# Editing an antibody against a bacterial nucleotidyltransferase

The target is a bacterial nucleotidyltransferase: MTKQEAVLRQMSRAVVRLGDALAQEETEFMRDSAIQRFEFTLDLAWKAVKALLQGKGIACYSPKDCFREAYQQGWIDYDEYWLEMVDLRNLTVHTYKDELARKVYAELPQCLTHLQSLLKSLEHEIQKPPSAANA

The starting antibody Fv, numbered sequentially along each chain: VH: QVQLQQPGAELVRPGASVKLSCKASGYTFTRASINWFKQRPDQGLEWIGRINPNVDIIHYNQKFKDKAILTVDRSSSTAYMQLSSLTSEDSAVYYCTRGLLGTSDDDKEDYWGQGTSVTVSS VL: DVVMTQTPLSLPVSLGDQASISCRSSQTFLDRVQRDQLHWYLQKPGQSPKLLIYKLSNRESGVPDRFSGSGSGTDFTLKISRVEAEDLGVYFCSQSLDYQYTFGGGTKLEIK

Co-folded model of the target and the binder:
């Protein structure tokens, strides 16, 4: 199992677990759980992008930088929401405030849709023959 | 149909503040960002900033960080831009927009309000 | 910030003329993905701006084929092969790299 395959498997599991939390009835406890799973899944998502880019000889140095490069590679669409999810993740340190936690939770279905689409693109990408490094 | 309703004109005094409104209809207000633009006569458009109307994530053009404050009222589906310390340089038409600039897809197509003409006069 | 510089500022033409409007960026658009963030708007008198050309060269629905966009690097061009009265107004190039937007200063197309 390559490093890229291992990180994508972790991301795939995290995406499933986020979806499971969002399928549950919203309670304060389930909301906190879904927010925590979003944090973890987003962290894995940009690290997965970083790992696949490294295999192509391309570096990225921050979550936003990595999502910009994912767009450049055609792995995600032109959509500012990719960068907004990073800002949303940074807001989660304040979700001890109930009103903010509810607002963040309301974003998570859209976040899940984006993360599922990225996962699908990255899974497709690693199934290709090795590219620029061994052309 | 998507609509962004803006008042036609505002007359204000130098040094005052004004709060411009942009009432959205025809789509789910919390699902798309609202951008604001400034246009002075015979000049190009300047991007002021945008707001995510659900979580109030705001990105400003650096030029406008001390001039404009973007807010929303989700209950009325209305975005606001407050301009402070008005001078003649702030006399312009101000547009709100929904969507990603330069996008033609129906569900992401940019829509422009009709603009509010702000006149700052002594 | 990516600065977009348009020339000319005013373009007087006769009906039926070919018109050419130039837009130069302060940043090189390195590949097709970046060039897809170059757009053109038309603002007719008394109206808000409307998308005319998106992703460098694609005409928005309802835009006649006499309009064409092209360019690479830092140099971009909008051409109108045969100017008609309905084409009058101010043309803006715009860029949307990194979800931050800048516009050229505009080119006023007007009849002599």
């Amino acid at each position: 199992m390559t490093k890229q395959e291992a990180v994508l498997r972790q991301m795939s599991r995290a995406v499933v677990r986020l979806g499971d939390a969002l399928a549950q009835e919203e309670t304060e406890f389930m909301r906190d759980s879904a927010i925590q799973r979003f944090e973890f899944t987003l962290d894995l998502a940009w690290k997965a992008v970083k790992a696949l880019l490294q295999g192509k000889g391309i570096a990225c140095y921050s979550p936003k930088d990595c999502f910009r490069e994912a767009y450049q590679q055609g792995w995600i669409d032109y959509d500012e929401y990719w960068l907004e999810m990073v800002d949303l993740r940074n807001l989660t340190v304040h979700t001890y405030k109930d009103e903010l936690a509810r607002k963040v939770y309301a974003e998570l279905p859209q976040c899940l849709t984006h993360l599922q689409s990225l996962l699908k693109s990255l899974e497709h990408e690693i199934q290709k023959p090795p590219s620029a490094a061994n052309a | 149909q998507v609509q962004l309703q803006q008042p036609g004109a505002e007359l204000v005094r130098p040094g005052a503040s004004v709060k411009l409104s942009c009432k959205a209809s025809g789509y789910t207000f919390t699902r798309a960002s609202i951008n604001w633009f400034k246009q002075r006569p015979d000049q190009g458009l300047e991007w002021i900033g945008r707001i995510n109307p659900n979580v109030d994530i705001i990105h400003y053009n650096q030029k406008f960080k001390d001039k404009a404050i973007l807010t929303v009222d989700r209950s009325s589906s209305t975005a606001y831009m407050q301009l402070s310390s008005l001078t003649s340089e702030d006399s312009a038409v101000y547009y709100c927009t929904r969507g990603l600039l330069g996008t033609s897809d129906d569900d992401k197509e940019d829509y422009w309000g009709q603009g509010t003409s702000v006149t700052v006069s002594s | 910030d990516v600065v977009m510089t348009q020339t000319p500022l005013s373009l007087p033409v006769s009906l039926g003329d070919q018109a050419s409007i130039s837009c130069r960026s302060s940043q090189t658009f390195l590949d097709r993905v970046q060039r897809d963030q170059l757009h053109w708007y038309l603002q007719k008198p008394g109206q808000s701006p409307k998308l005319l050309i998106y992703k460098l060269s694609n005409r928005e629905s309802g835009v006649p084929d006499r309009f064409s966009g092209s360019g690479s690097g830092t140099d971009f061009t909008l051409k109108i092969s045969r100017v008609e009265a309905e084409d009058l107004g101010v043309y803006f190039c715009s860029q949307s790299l990194d979800y931050q937007y800048t516009f050229g200063g505009g080119t006023k197309l007007e009849i002599k």

All structures and binding effects here are computed predictions, not experimental findings.

## 1. Heavy-chain Asn52

Would changing heavy-chain asparagine 52 to serine give a firmer hold on the target? No, predicted binding is far weaker.

In CDR-H2, Asn52 hydrogen-bonds to the target's Glu84. Serine may be too short to reach it, though the mutant cannot be placed reliably enough to tell. The starting design remains the reference, the best so far.

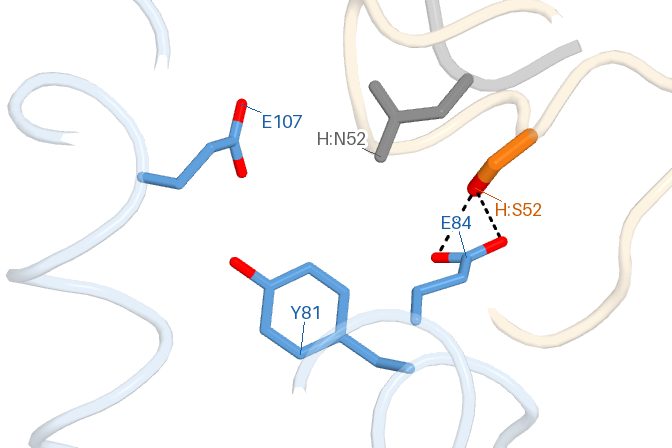
Heavy-chain asparagine 52 (gray) to serine (orange), with target Tyr81, Glu84 and Glu107 in blue. In every panel, a dashed line is a polar contact in that particular model; the discussion ignores those that don't recur across predictions.

## 2. Light-chain Ser96

Does light-chain serine 96 to lysine undermine what the reference does well? No, it improves predicted binding, and this mutant becomes the reference.

In CDR-L3, Ser96 hydrogen-bonds through its backbone to the target's Tyr78. The long, positive lysine instead lies against the target's Glu80 and forms a salt bridge, a plausible source of the gain. The antibody also shifts, making and breaking other contacts, so the bridge may not act alone.

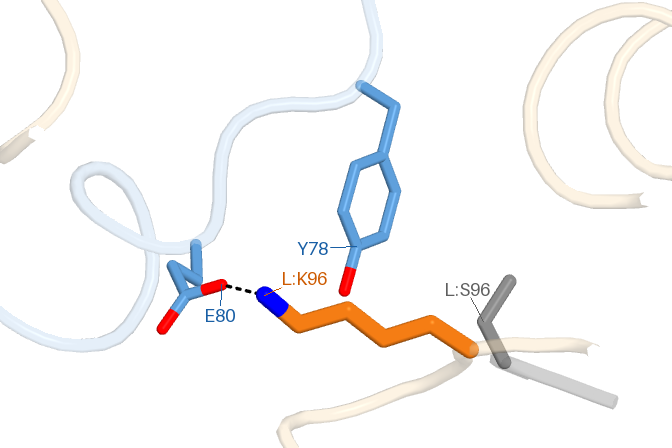
Light-chain serine 96 to lysine, with target Tyr78 and Glu80.

## 3. Heavy-chain Ile57

Does heavy-chain isoleucine 57 to arginine leave binding unchanged? No, predicted binding falls sharply.

Ile57, in CDR-H2, rests against the target's helical Glu84, Asp87, Leu88 and Leu91. The acids might seem to invite arginine, but the leucines probably favor a compact hydrophobic partner. The mutant yields no trustworthy structure to confirm this.

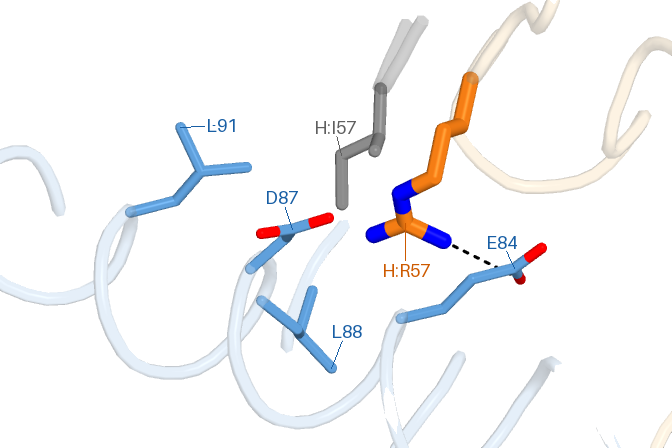
Heavy-chain isoleucine 57 to arginine, with target Glu84, Asp87, Leu88 and Leu91.

## 4. Heavy-chain Asn54, light-chain Val33 and Asp98

Would heavy-chain asparagine 54 to tyrosine, light-chain valine 33 to methionine and light-chain aspartate 98 to serine together tighten the hold? No, the modelled hold is much looser.

In the reference, Asn54 hydrogen-bonds to the target's Glu107 and Lys103 backbone, Val33 touches the target's Tyr71, and Asp98 forms a salt bridge with the target's Arg68. The mutant's placement is uncertain, and no single edit can be blamed.

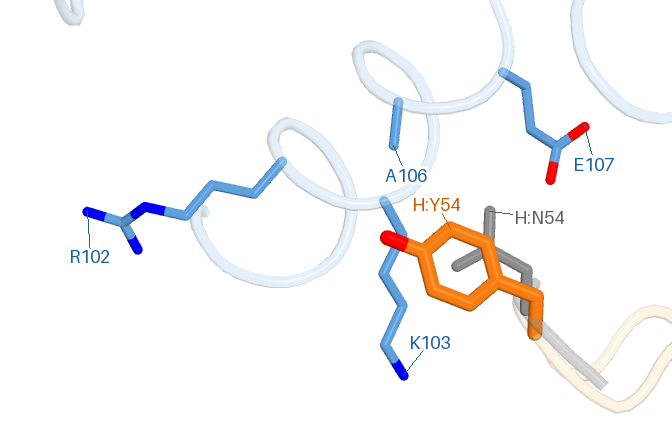
Heavy-chain asparagine 54 to tyrosine, with target Arg102, Lys103, Ala106 and Glu107.

## 5. Heavy-chain Asn54

Does heavy-chain asparagine 54 to aspartate undermine the reference? Yes, predicted binding suffers badly.

Asparagine's amide can donate hydrogen bonds, whereas aspartate's carboxylate cannot. The bonds to the target's Lys103 backbone and Glu107 disappear, and a negative charge now sits beside that glutamate, probably repelling it. New contacts elsewhere, including a salt bridge from heavy-chain Arg31 to the same glutamate, do not compensate.

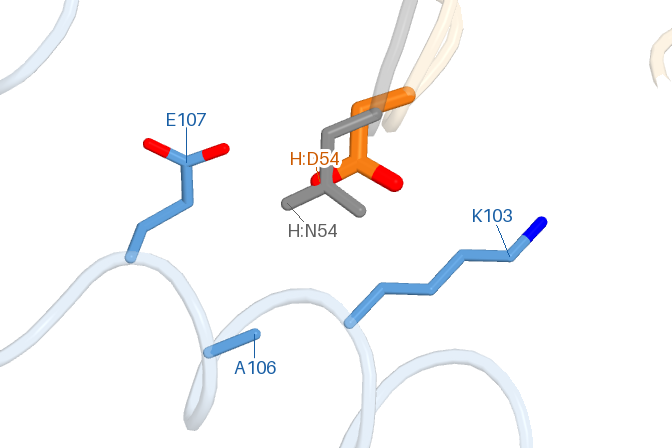
Heavy-chain asparagine 54 to aspartate, with target Lys103, Ala106 and Glu107.

## 6. Light-chain Tyr99

Is binding unchanged by light-chain tyrosine 99 to valine? No, it is predicted to drop.

This CDR-L3 tyrosine lies against the target's Glu80 and Leu83 and hydrogen-bonds to the target backbone at Glu80 and Glu84. Valine keeps only the packing against Glu80, presumably because it lacks the ring's reach and hydroxyl.

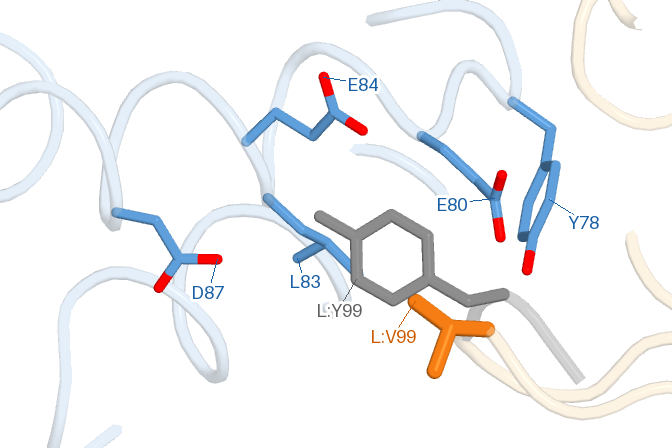
Light-chain tyrosine 99 to valine, with target Glu80, Leu83 and Glu84.

## 7. Heavy-chain Gly99, light-chain Val33 and Gln37

Would the antibody hold more firmly with heavy-chain glycine 99 to arginine, light-chain valine 33 to leucine and light-chain glutamine 37 to isoleucine? Yes, the predicted hold is firmer, and all three edits enter the reference.

In CDR-L1, Leu33 keeps valine's contact with the target's Tyr71 and also reaches its Tyr78, which Ile37 touches as glutamine did. Hydrophobic side chains plausibly suit these rings. Arg99 in CDR-H3, like the glycine, makes no lasting contact here, while heavy-chain Arg31 gains a salt bridge with the target's Glu107. The credit cannot be divided among the edits.

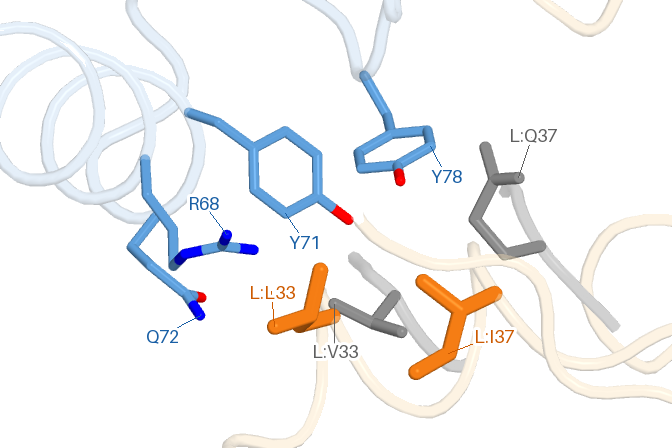
Light-chain valine 33 to leucine and glutamine 37 to isoleucine, with target Arg68, Tyr71, Gln72 and Tyr78.

## 8. Heavy-chain Asp105

Does heavy-chain aspartate 105 to serine set the reference back? No, predicted binding keeps pace.

Neither side chain at this CDR-H3 position steadily engages the target, which may be why losing the charge matters little. The edit is not kept.

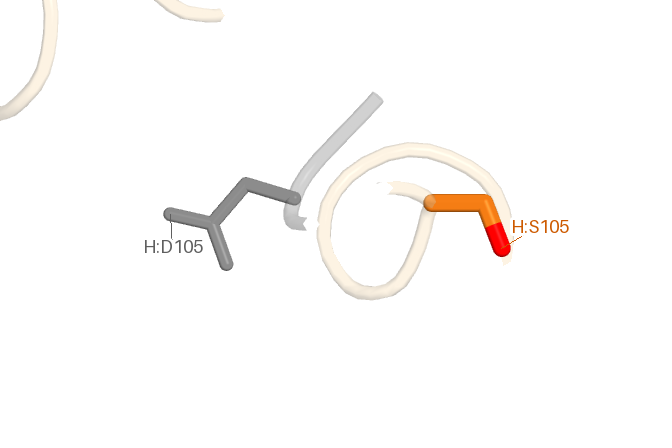
Heavy-chain aspartate 105 to serine, with the old binder laid onto the new pose and no target residue close enough to draw.

## 9. Heavy-chain Val55

Does heavy-chain valine 55 to threonine leave binding as it is? No, computed binding goes down.

Val55, in CDR-H2, nestles among the target's Leu88, Leu91, Lys103 and Val104. Threonine has a similar shape but only grazes the leucines and lysine. Its hydroxyl probably suits this greasy patch poorly, and a salt bridge gained between heavy-chain Asp56 and the target's Lys103 does not offset the loss.

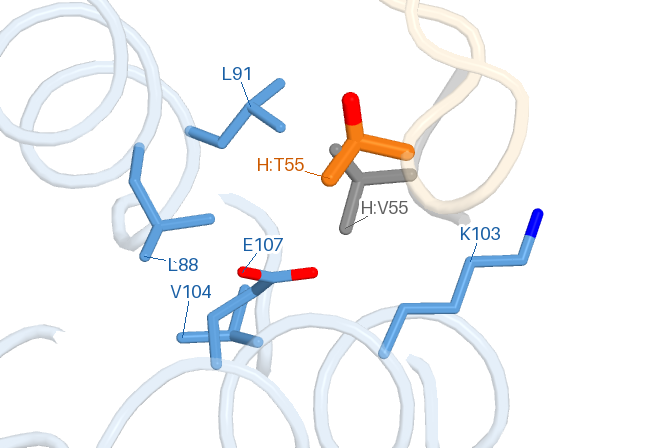
Heavy-chain valine 55 to threonine, with target Leu88, Leu91, Lys103 and Val104.

## 10. Light-chain Leu30

Would light-chain leucine 30 to methionine strengthen the hold? No, the predicted hold is about the same, and leucine stays.

Leu30, in CDR-L1, leans on the target's Gln72, which methionine merely brushes. The salt bridge from heavy-chain Arg31 to the target's Glu107 also goes, suggesting that neither contact is decisive.

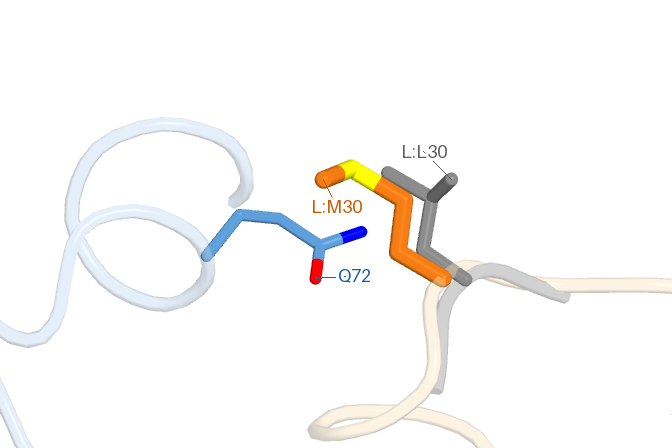
Light-chain leucine 30 to methionine, with target Gln72.

## 11. Light-chain Tyr99

Does light-chain tyrosine 99 to aspartate undercut the reference? Yes, predicted binding is far weaker.

Tyrosine's packing and hydrogen bonds around the target's Glu80, Leu83 and Glu84 vanish, and aspartate finds no stable partner. Valine's smaller penalty suggests that losing the ring hurts, and that adding negative charge near this acidic stretch hurts more.

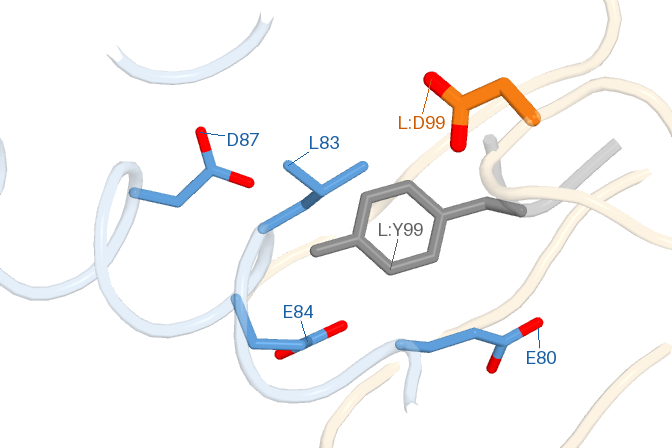
Light-chain tyrosine 99 to aspartate, with target Glu80, Leu83, Glu84 and Asp87.

## 12. Heavy-chain Arg50, Asn54 and Leu101

Do the heavy-chain edits arginine 50 to lysine, asparagine 54 to aspartate and leucine 101 to glycine together leave binding unchanged? No, modelled binding drops steeply.

Lys50 preserves arginine's salt bridge with the target's Glu84. Asp54 gains one with the target's Lys103 but again sits near its negative Glu107. Gly101 gives up leucine's packing against the target's Tyr81. Asp54 is a likely contributor, given mutant 5, but the other edits may share the blame.

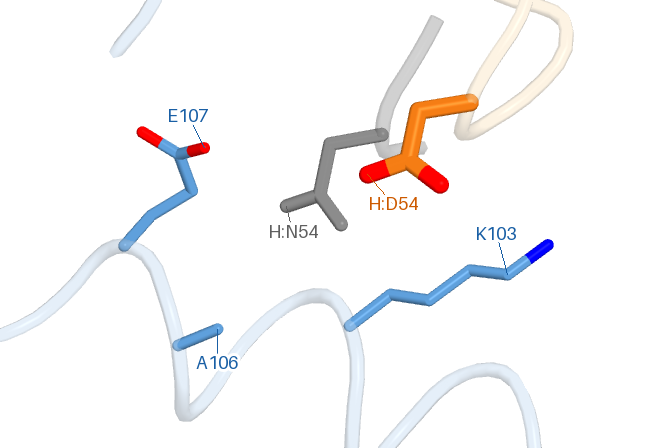
Heavy-chain asparagine 54 to aspartate, with target Lys103, Ala106 and Glu107.

## 13. Light-chain Asp36

Would light-chain aspartate 36 to threonine give a firmer grip? No, the expected grip is weaker.

Asp36, in CDR-L1, hydrogen-bonds to the target's Tyr71 and lies against both that ring and its Tyr78. Threonine scarcely reaches Tyr71, and light-chain Arg32 loses its hold on the same tyrosine. Aspartate may therefore help position the surrounding loop.

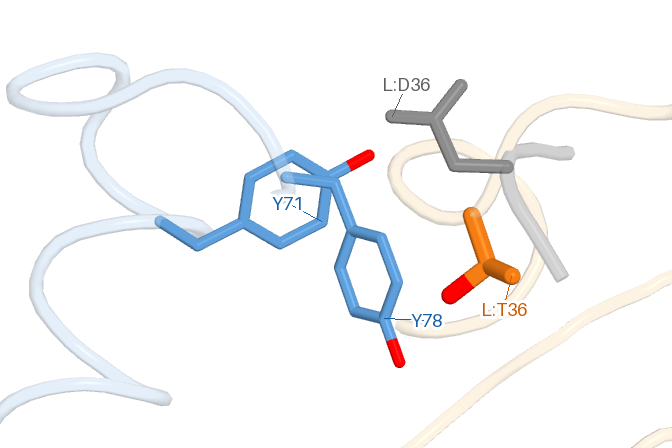
Light-chain aspartate 36 to threonine, with target Tyr71 and Tyr78.

## 14. Heavy-chain Ile57

Does heavy-chain isoleucine 57 to serine undermine the reference? Yes, predicted binding weakens.

Isoleucine here covers the target's Asp87 and Leu91, while the small, polar serine only skims Asp87. Together with the arginine mutant, this points to a need for moderate hydrophobic bulk.

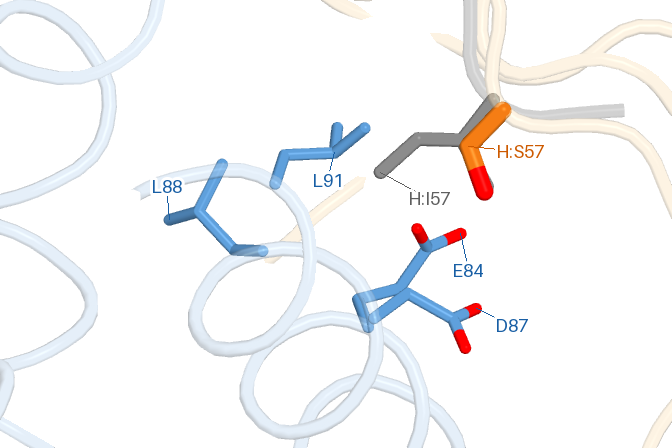
Heavy-chain isoleucine 57 to serine, with target Glu84, Asp87, Leu88 and Leu91.

## 15. Heavy-chain Leu101

Does heavy-chain leucine 101 to methionine leave binding unchanged? Yes, the prediction is about the same, and the edit is not kept.

Both side chains reach from CDR-H3 to the target's Tyr81, so the flexible methionine seems to supply a comparable hydrophobic surface.

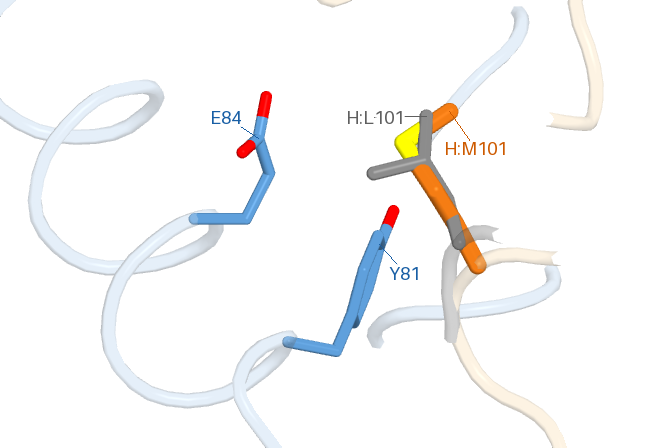
Heavy-chain leucine 101 to methionine, with target Tyr81 and Glu84.

## 16. Heavy-chain Leu101

Would heavy-chain leucine 101 to isoleucine make the hold firmer? Yes, predicted binding improves, and this mutant becomes the reference.

Isoleucine meets the target's Tyr81 just as leucine and methionine do, and light-chain Tyr99 even loses a hydrogen bond to the target's Glu84. The contacts do not explain the gain. Branching nearer the backbone might steady the loop, but that is conjecture.

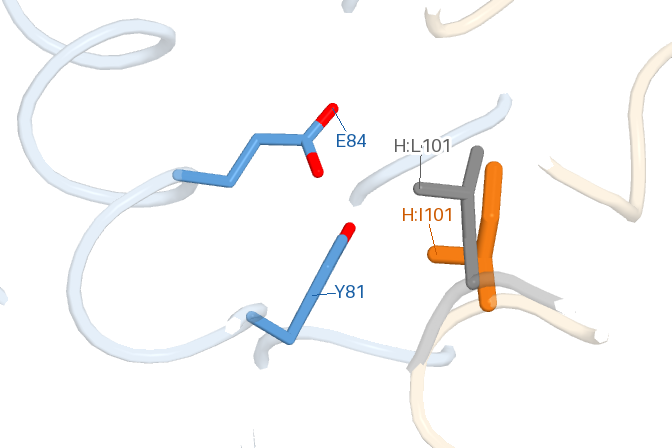
Heavy-chain leucine 101 to isoleucine, with target Tyr81 and Glu84.

## 17. Heavy-chain Arg50

Does heavy-chain arginine 50 to leucine undermine what the reference does well? Yes, computed binding declines.

In this reference, Arg50 of CDR-H2 lies against the target's Glu80 and forms a salt bridge with it. The shorter, uncharged leucine makes no persistent contact. Lysine retains a bridge to a target glutamate in mutant 12, so positive charge and reach are probably what count here.

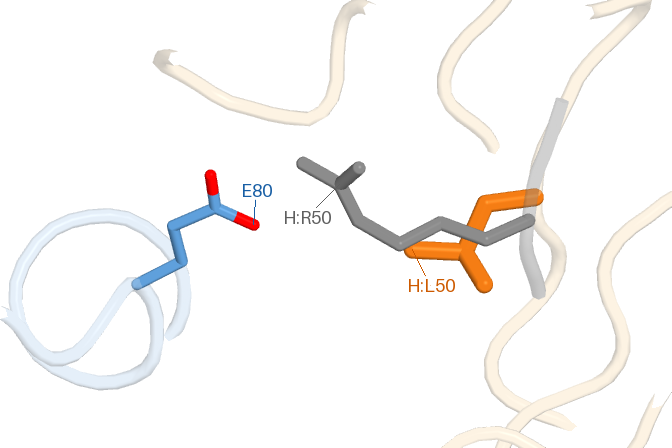
Heavy-chain arginine 50 to leucine, with target Glu80.

## What the predictions favor

Mutant 16 is the best design overall, with far better predicted binding than the start: VH: QVQLQQPGAELVRPGASVKLSCKASGYTFTRASINWFKQRPDQGLEWIGRINPNVDIIHYNQKFKDKAILTVDRSSSTAYMQLSSLTSEDSAVYYCTRRLIGTSDDDKEDYWGQGTSVTVSS VL: DVVMTQTPLSLPVSLGDQASISCRSSQTFLDRLQRDILHWYLQKPGQSPKLLIYKLSNRESGVPDRFSGSGSGTDFTLKISRVEAEDLGVYFCSQKLDYQYTFGGGTKLEIK

It carries heavy-chain Arg99 and Ile101 and light-chain Leu33, Ile37 and Lys96. In its confidently modelled interface, heavy-chain Arg50 and Arg99 form salt bridges with the target's Glu80, while light-chain Lys96 instead bonds through its backbone to the target's Tyr78.

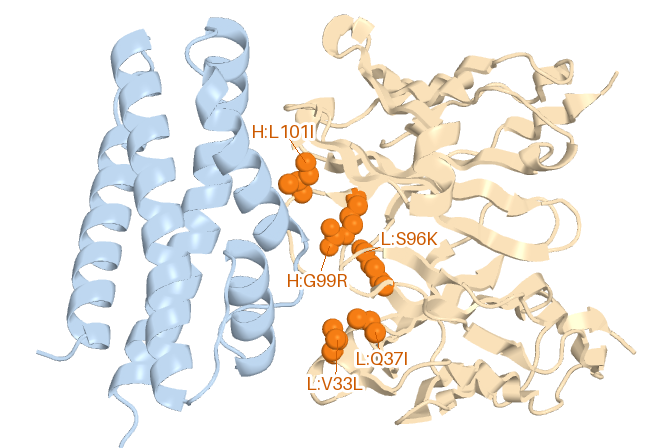
The final complex, with the target pale blue, the binder pale orange and side chains that differ from the start as orange spheres.

Around the target's acidic Glu80, Glu84 and Glu107, the predictions favor positive side chains at heavy-chain 50 and light-chain 96, asparagines at heavy-chain 52 and 54, and tyrosine at light-chain 99. The target's Leu88 and Leu91 are best met by branched hydrophobic residues at heavy-chain 55 and 57, and its Tyr81 by isoleucine at heavy-chain 101. Its Tyr71 and Tyr78 suit light-chain Asp36, along with light-chain Leu33 and Ile37, although that pair is supported only as part of a combined mutant.

The predictions argue against negative charge at heavy-chain 54 or light-chain 99, polar or charged side chains against the leucine patch, and shorter side chains that give up established hydrogen bonds or salt bridges.